Nanobody design against a DUF551 domain-containing protein

Target, a DUF551 domain-containing protein: MDDNGNQWVNVEHRLPESKEGMWSKEVIALTDTGDVFKLSCMGSYWQRTKAFIDSGASKVTHWMPLNYPDD

Starting nanobody, numbered sequentially rather than by an antibody scheme: QVQLVESGGGLVQTGGSLRLSCAASGRTSSIFAVGWFRQAPGKEREFVSSILWSGGITFYANSVKGRFTISRDNAKNTVYLQMNSLKAEDTAVYYCAAGVSYVGRLRSTSFYAYWGQGTQVTVSS

This is the structural model for those sequences.
Amino acid sequence: MDDNGNQWVNVEHRLPESKEGMWSKEVIALTDTGDVFKLSCMGSYWQRTKAFIDSGASKVTHWMPLNYPDD
Amino acid sequence: QVQLVESGGGLVQTGGSLRLSCAASGRTSSIFAVGWFRQAPGKEREFVSSILWSGGITFYANSVKGRFTISRDNAKNTVYLQMNSLKAEDTAVYYCAAGVSYVGRLRSTSFYAYWGQGTQVTVSS
Repeated sequence: MDDNGNQWVNVEHRLPESKEGMWSKEVIALTDTGDVFKLSCMGSYWQRTKAFIDSGASKVTHWMPLNYPDD
Repeated sequence: QVQLVESGGGLVQTGGSLRLSCAASGRTSSIFAVGWFRQAPGKEREFVSSILWSGGITFYANSVKGRFTISRDNAKNTVYLQMNSLKAEDTAVYYCAAGVSYVGRLRSTSFYAYWGQGTQVTVSS
């Protein structure tokens, strides 16, 4: 979440890594409505949580990995 | 925490331009997004524009699209709102706000934890 952190990744360029038939790790996902959710992706399909549906968003446009503790 | 100071407000004629600045200080590494909101007399505070701190993705209210541009100076902790083709309906106190959460609605005041004191913009004919 700081200037030294991750960059937003356009979904048209690259999607979160997932094994075939499995959800990706949760990522920070930005929607076309300007809402930000924690979502997983299976291939090109984004999780449809209640919050996502209620926001009226039609698509995820960008994503960013969640920050992890420094190991 | 985060402190925000707006500047650049003033009196301008219809069709004119102003550039607002929002200088952030304190724990600025925690900032996720900065937004501009405005409040006209007798109205609720409304969303104007926002920018994600990293990557520079921007959002605009429909009423300002094509006229206002939000930007960030990478070398400074400063966000700008360039306001062109100003109209009487743009008259309001403009507030800069910073959000530190990474989940929420960028267009909502509830996303933003830190607020500046506001700067008056007055557009006259």

Every structure and binding outcome here was computed, and none was measured.

In simulations of the complex, the R105F variant was predicted to bind less favorably than the starting design, which remained the current lead. Arg105, in the nanobody's CDR3, had lain against the target's Asp35 and formed a salt bridge with it. Phenylalanine cannot pair with that charge, a possible reason for the loss, although the variant could not be placed reliably on the target.

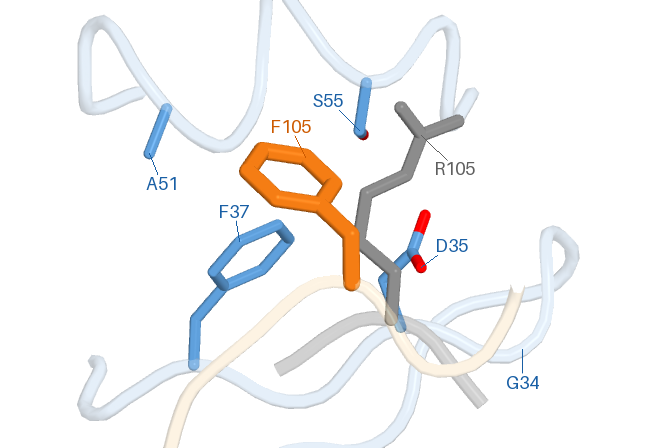
R105F near the target's Asp35, Phe37 and Ser55, with the old side chain gray, the new one orange and target residues blue. Each close-up shows one of several predicted models, with close polar atoms joined by dashes; only those that persist from model to model count as bonds in the text.

In the I57H+L106V variant, predicted binding was much weaker than in the current lead. Ile57 in CDR2 had nestled against the target's Trp8, Leu30 and His62. Leu106 in CDR3 had touched the target's Gly34 and Val36 and shared a backbone hydrogen bond with Gly34. Either the more polar histidine or the shorter, branched valine could have spoiled the fit, but no dependable model emerged.

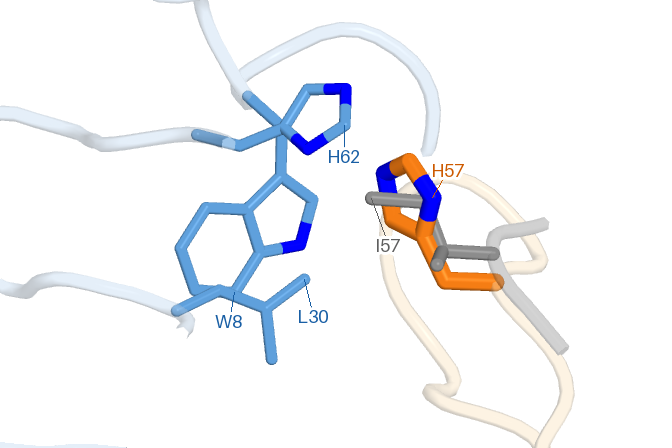
I57H with the target's Trp8, Leu30 and His62.

Against the current lead, G104M+L106R was predicted to bind far more weakly. Gly104 in CDR3 had been hydrogen-bonded, backbone to backbone, to Val36 in a target strand. Methionine added bulk at that close approach, while arginine brought charge to the leucine's nonpolar contact. The binding mode was uncertain, and neither swap could be singled out.

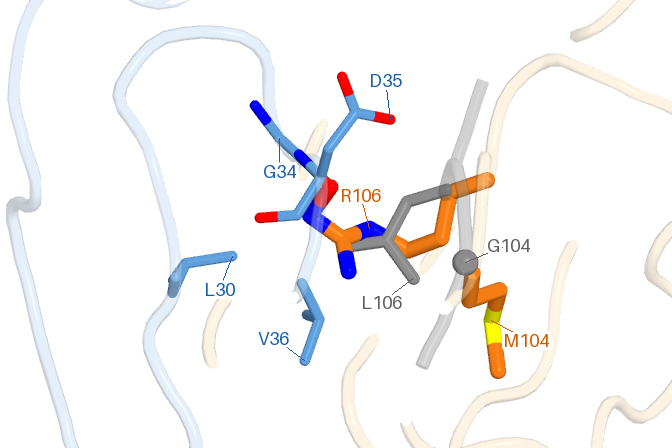
G104M+L106R with the target's Leu30, Gly34, Asp35 and Val36.

In simulations, F32W was predicted to bind less favorably than the current lead. Phe32 in CDR1 had rested on a hydrophobic patch formed by the target's Trp8, Val36 and Met64. Tryptophan is also aromatic, so its larger ring may simply have fitted poorly, though the model was too uncertain to show this.

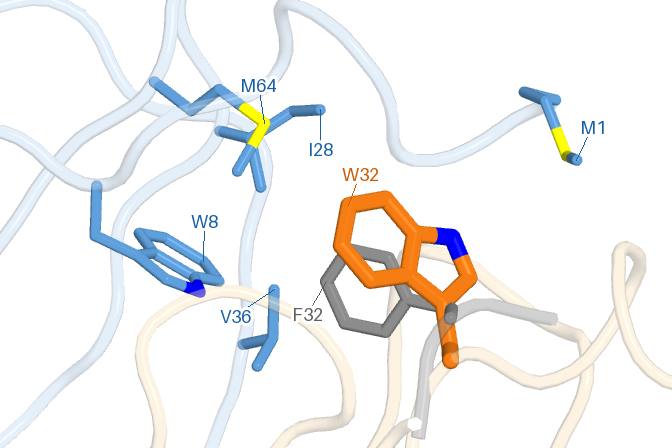
F32W with the target's Trp8, Ile28, Val36 and Met64.

With S54R, predicted binding was stronger than in the current lead, and this variant took its place. Ser54 in CDR2 had made a hydrogen bond to the backbone of Asn6, in a target loop. The arginine gave up that bond and only grazed the target's Asn6 and Trp8, so the contacts did not explain the gain.

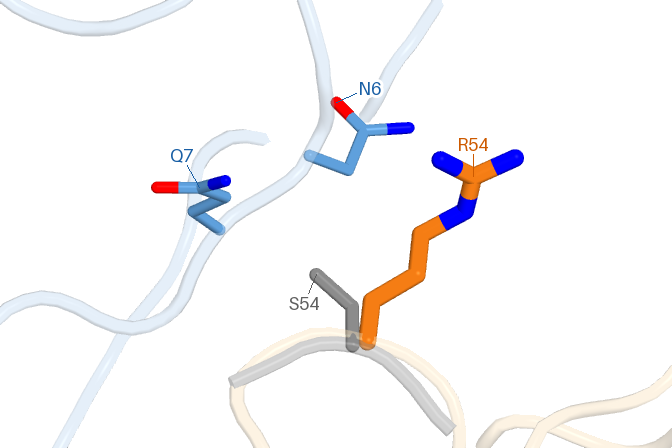
S54R beside the target's Asn6 and Gln7.

Compared with the new lead, I57E was predicted to bind far more weakly. The swap put a carboxylate where isoleucine had covered the target's Trp8, Leu30 and His62. No trustworthy arrangement was found, but shielding a charge from water against such a largely nonpolar surface was probably costly.

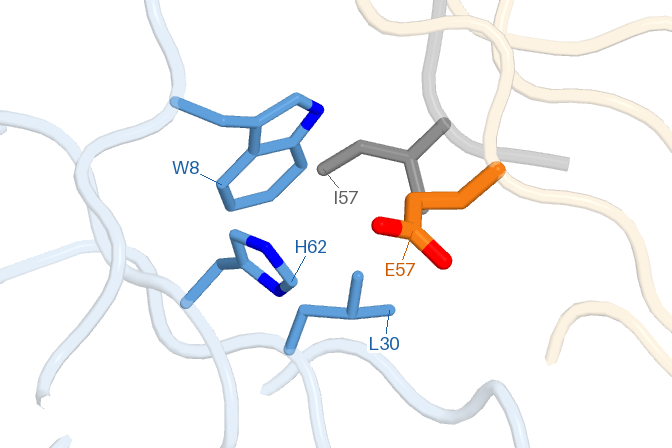
I57E with the target's Trp8, Leu30 and His62.

From simulations, the F32V variant was expected to bind less favorably than the current lead. Valine kept no lasting hold on the patch that phenylalanine had covered, and the nanobody's Leu106 also lost touch with the target's Val36. New contacts from the nanobody's Phe59 to the target's Thr33, and from its Tyr102 to the target's Met64, did not compensate. Hydrophobic character without reach was apparently not enough.

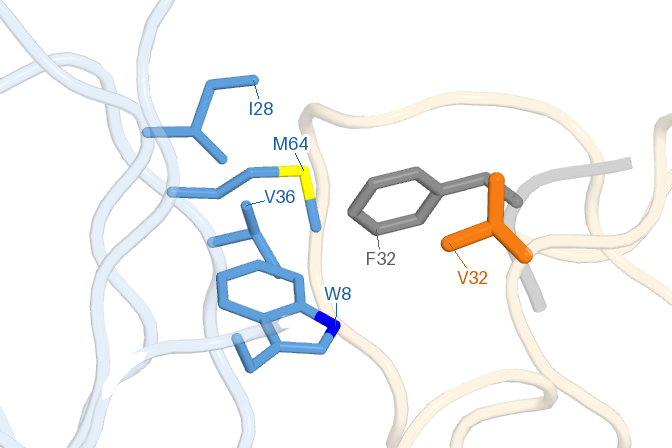
F32V with the target's Trp8, Ile28, Val36 and Met64.

In the L52R variant, computed binding was much weaker than in the current lead. Leu52 in CDR2 had leaned on the ring of the target's Trp8. Arginine can stack on tryptophan, but here it was probably too long and polar for a spot among the nanobody's hydrophobic contacts. The complex could not be modelled with confidence.

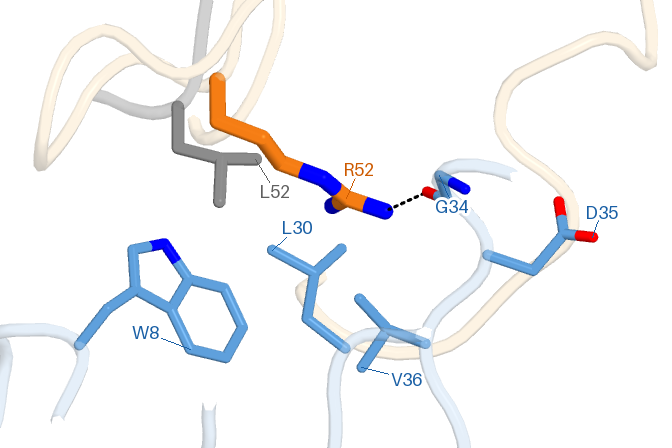
L52R with the target's Trp8, Leu30 and Val36.

Set against the current lead, F32A was predicted to bind more weakly. Alanine lost the ring's contacts with the target's Trp8, Val36 and Met64, and the nanobody's Leu106 again parted from Val36, although its Arg54 settled against the target's Asn6. As with valine, this suggested that the ring both covered the patch and helped seat CDR3.

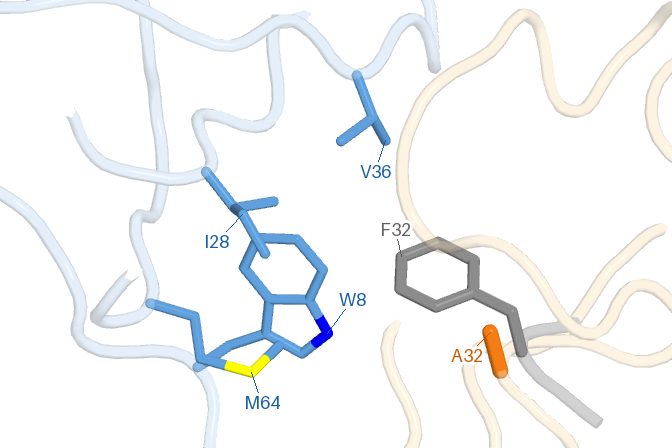
F32A with the target's Trp8, Ile28, Val36 and Met64.

In simulations, F32T+G55A was predicted to bind less favorably than the current lead. Thr32 made no persistent contact with the target's hydrophobic patch. In CDR2, Ala55 reached the target's Trp8, which glycine had not held, but Ile57 lost its own contact there. The shifts at the nanobody's Phe59, Tyr102 and Leu106 repeated those of F32V, hinting at a similar problem, though the alanine's share was unknown.

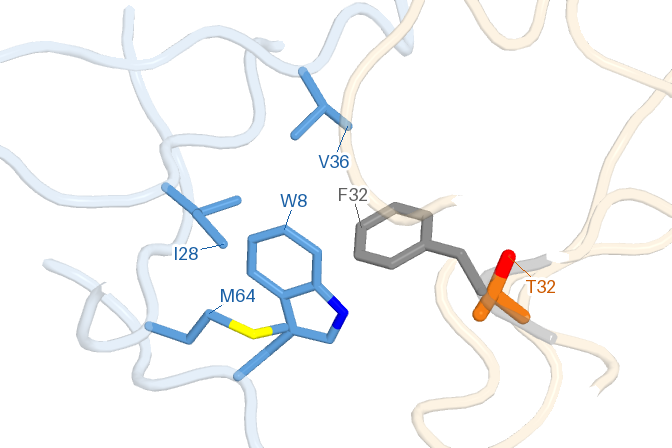
F32T with the target's Trp8, Ile28, Val36 and Met64.

With Y102R, predicted binding was stronger than in the current lead, and the swap was carried forward alongside S54R. Tyr102 in CDR3 had lain against the target's Ile28 and Lys38. Arginine left Lys38, kept Ile28 and added a hydrogen bond to the backbone of the target's Leu66. Its long aliphatic stem and polar tip plausibly suited a site offering both a nonpolar side chain and an accessible backbone.

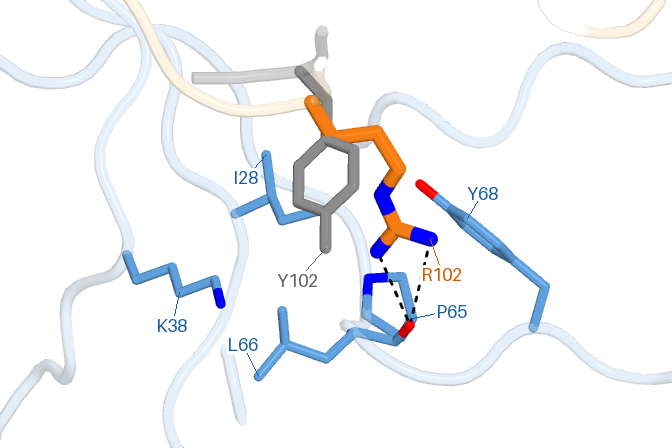
Y102R with the target's Ile28, Lys38 and Leu66.

Relative to this lead, R54Q+G104Q was predicted to bind far more weakly. The nanobody's Arg54 had by then been resting against the target's Gly5, and Gly104 still made its backbone bond to the target's Val36. Losing the arginine or crowding that bond could each have hurt, and the unreliable model did not distinguish them.

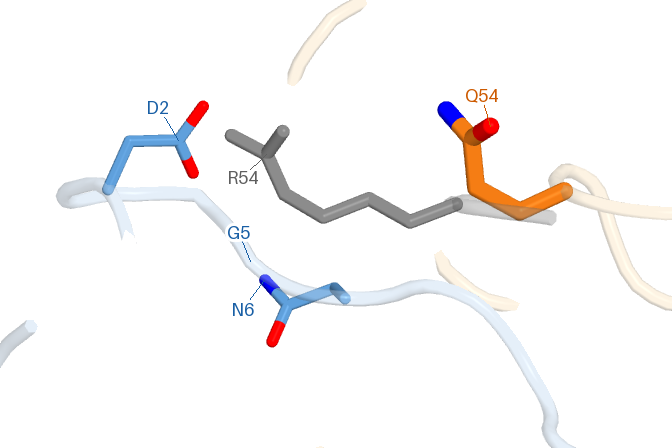
R54Q with the target's Asp2, Gly5 and Asn6.

From simulations, the R102P variant was expected to bind much less favorably than the current lead. Proline still touched the target's Ile28, and the nanobody's Phe32 regained contact with the target's Met64, but the hydrogen bond to the target's Leu66 was gone. Proline also restricts the backbone, which may have strained CDR3 and deepened the loss.

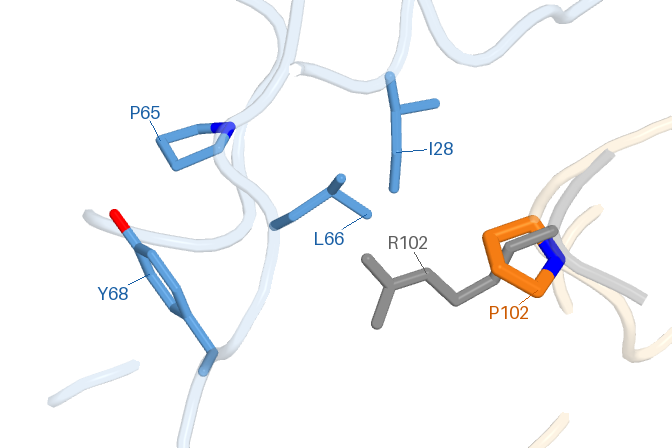
R102P with the target's Ile28, Pro65 and Leu66.

In the L106Y variant, predicted binding was much weaker than in the current lead. Leucine had fitted against the target's Gly34 and Val36 while its backbone bonded to Gly34. No credible placement was found for the variant, but the rigid, larger tyrosine may have been too bulky to let the two backbones meet.

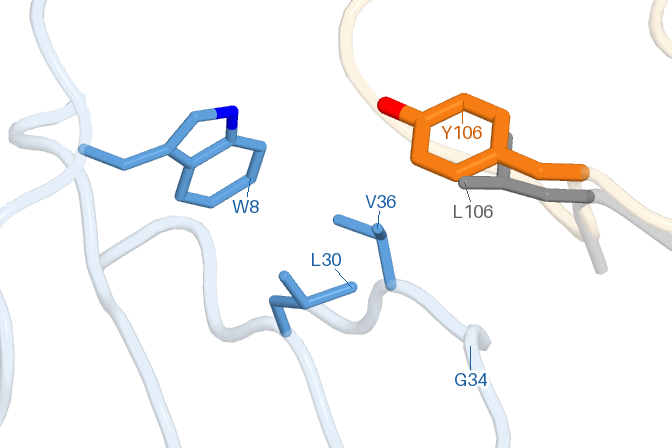
L106Y with the target's Leu30, Gly34 and Val36.

Next to the current lead, R102S was predicted to bind more weakly. Serine only brushed the target's Ile28 and Val36 and lost the bond to its Leu66. A new hydrogen bond from the backbone of the nanobody's Arg54 to the target's Trp8 did not make up the difference. Position 102 seemed to need length as well as polarity.

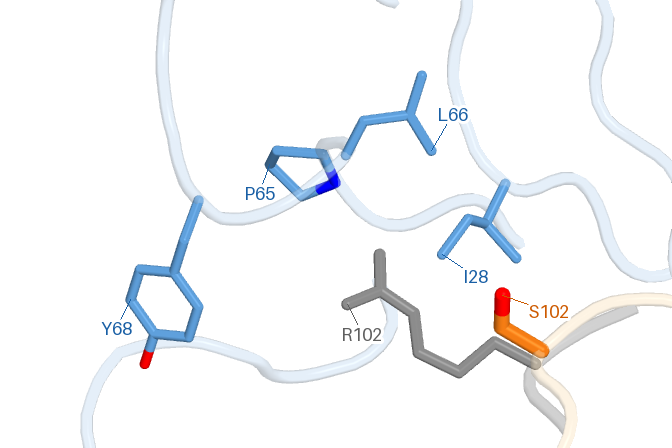
R102S with the target's Ile28, Pro65 and Leu66.

In simulations, V103W+R105F was predicted to bind more favorably than the current lead, and it became the new lead. Val103 in CDR3 had touched only the target's Lys38, whereas tryptophan spread across Val36, Phe37, Lys38 and Leu66. The nanobody's Arg105 had contacted the target's Asp35 and Ser55. Phenylalanine gave up the salt bridge and lay against the target's Phe37 and its helical Ala51, Asp54 and Ser55.

Elsewhere, the nanobody's Leu106 left the target's Gly34 and bonded through its backbone to Asp35. Its Leu52 reached the target's Leu30, and its Arg54 backbone bonded to the target's Trp8. Broader aromatic burial probably outweighed the lost charge pair. R105F alone had fared worse in the starting design, so it may have depended on Trp103 or the earlier swaps. V103W was never tested alone.

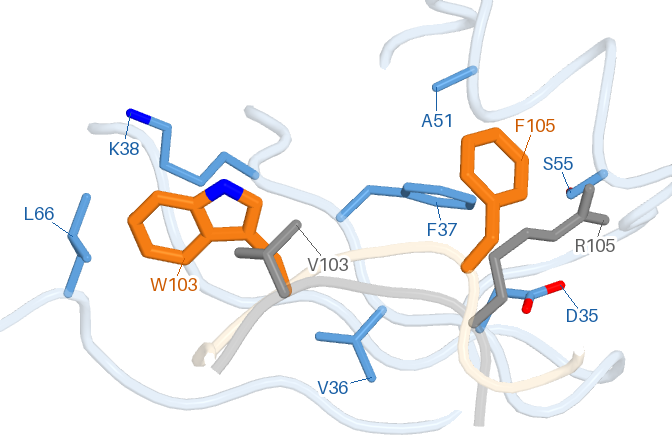
V103W+R105F with the target's Asp35, Val36, Phe37, Lys38, Ala51, Ser55 and Leu66.

In the G55L+G104N variant, computed binding was much weaker than in the current lead. The nanobody's Gly55 had only skimmed the target's Asn6 and Trp8, while Gly104 held the backbone bond to the target's Val36. Both swaps added side chains where there may have been little room, but the structure was too uncertain to blame either.

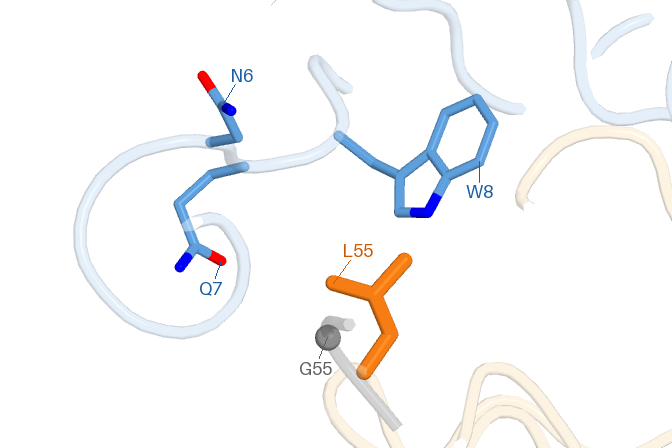
G55L with the target's Asn6, Gln7 and Trp8.

The best design overall carried S54R+Y102R+V103W+R105F. It was predicted to bind far better than the starting nanobody, with a confidently modelled interface.

Final nanobody: QVQLVESGGGLVQTGGSLRLSCAASGRTSSIFAVGWFRQAPGKEREFVSSILWRGGITFYANSVKGRFTISRDNAKNTVYLQMNSLKAEDTAVYYCAAGVSRWGFLRSTSFYAYWGQGTQVTVSS

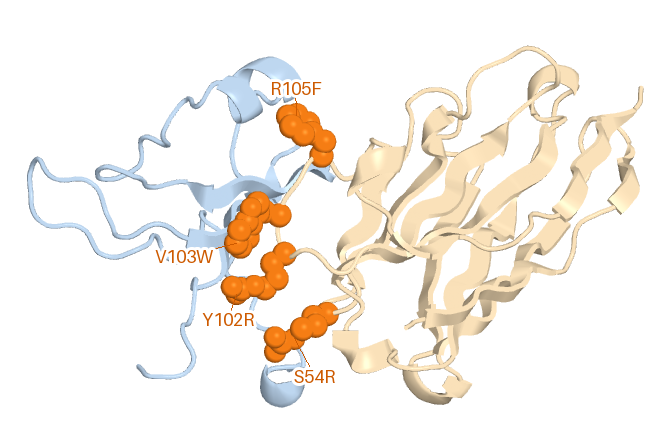
The whole final complex, with the target pale blue, the nanobody pale orange and the side chains that differ from the start as orange spheres.

The predictions favored hydrophobic side chains of the right size over the target's Trp8, Leu30 and Val36, supplied by the nanobody's Phe32, Leu52, Ile57, Phe59 and Leu106. They argued against shrinking or enlarging Phe32, putting charge at 52 or 57, or placing tyrosine at 106. Gly104 looked worth keeping for its backbone bond to the target's Val36: every variant that replaced it did much worse, though each carried a second swap.

Around that core, the predictions favored the aromatic pair Trp103 and Phe105 over the target's Phe37 and its neighbors, with the nanobody's Arg107 supplying a salt bridge to the target's Asp35 in the final model. Position 102 did best with a long, flexible arginine against the target's Ile28, although its bond to Leu66 was absent from the final model, and serine and proline were both disfavored there. Arginine was also preferred to serine at the nanobody's position 54, for reasons the contacts left unclear.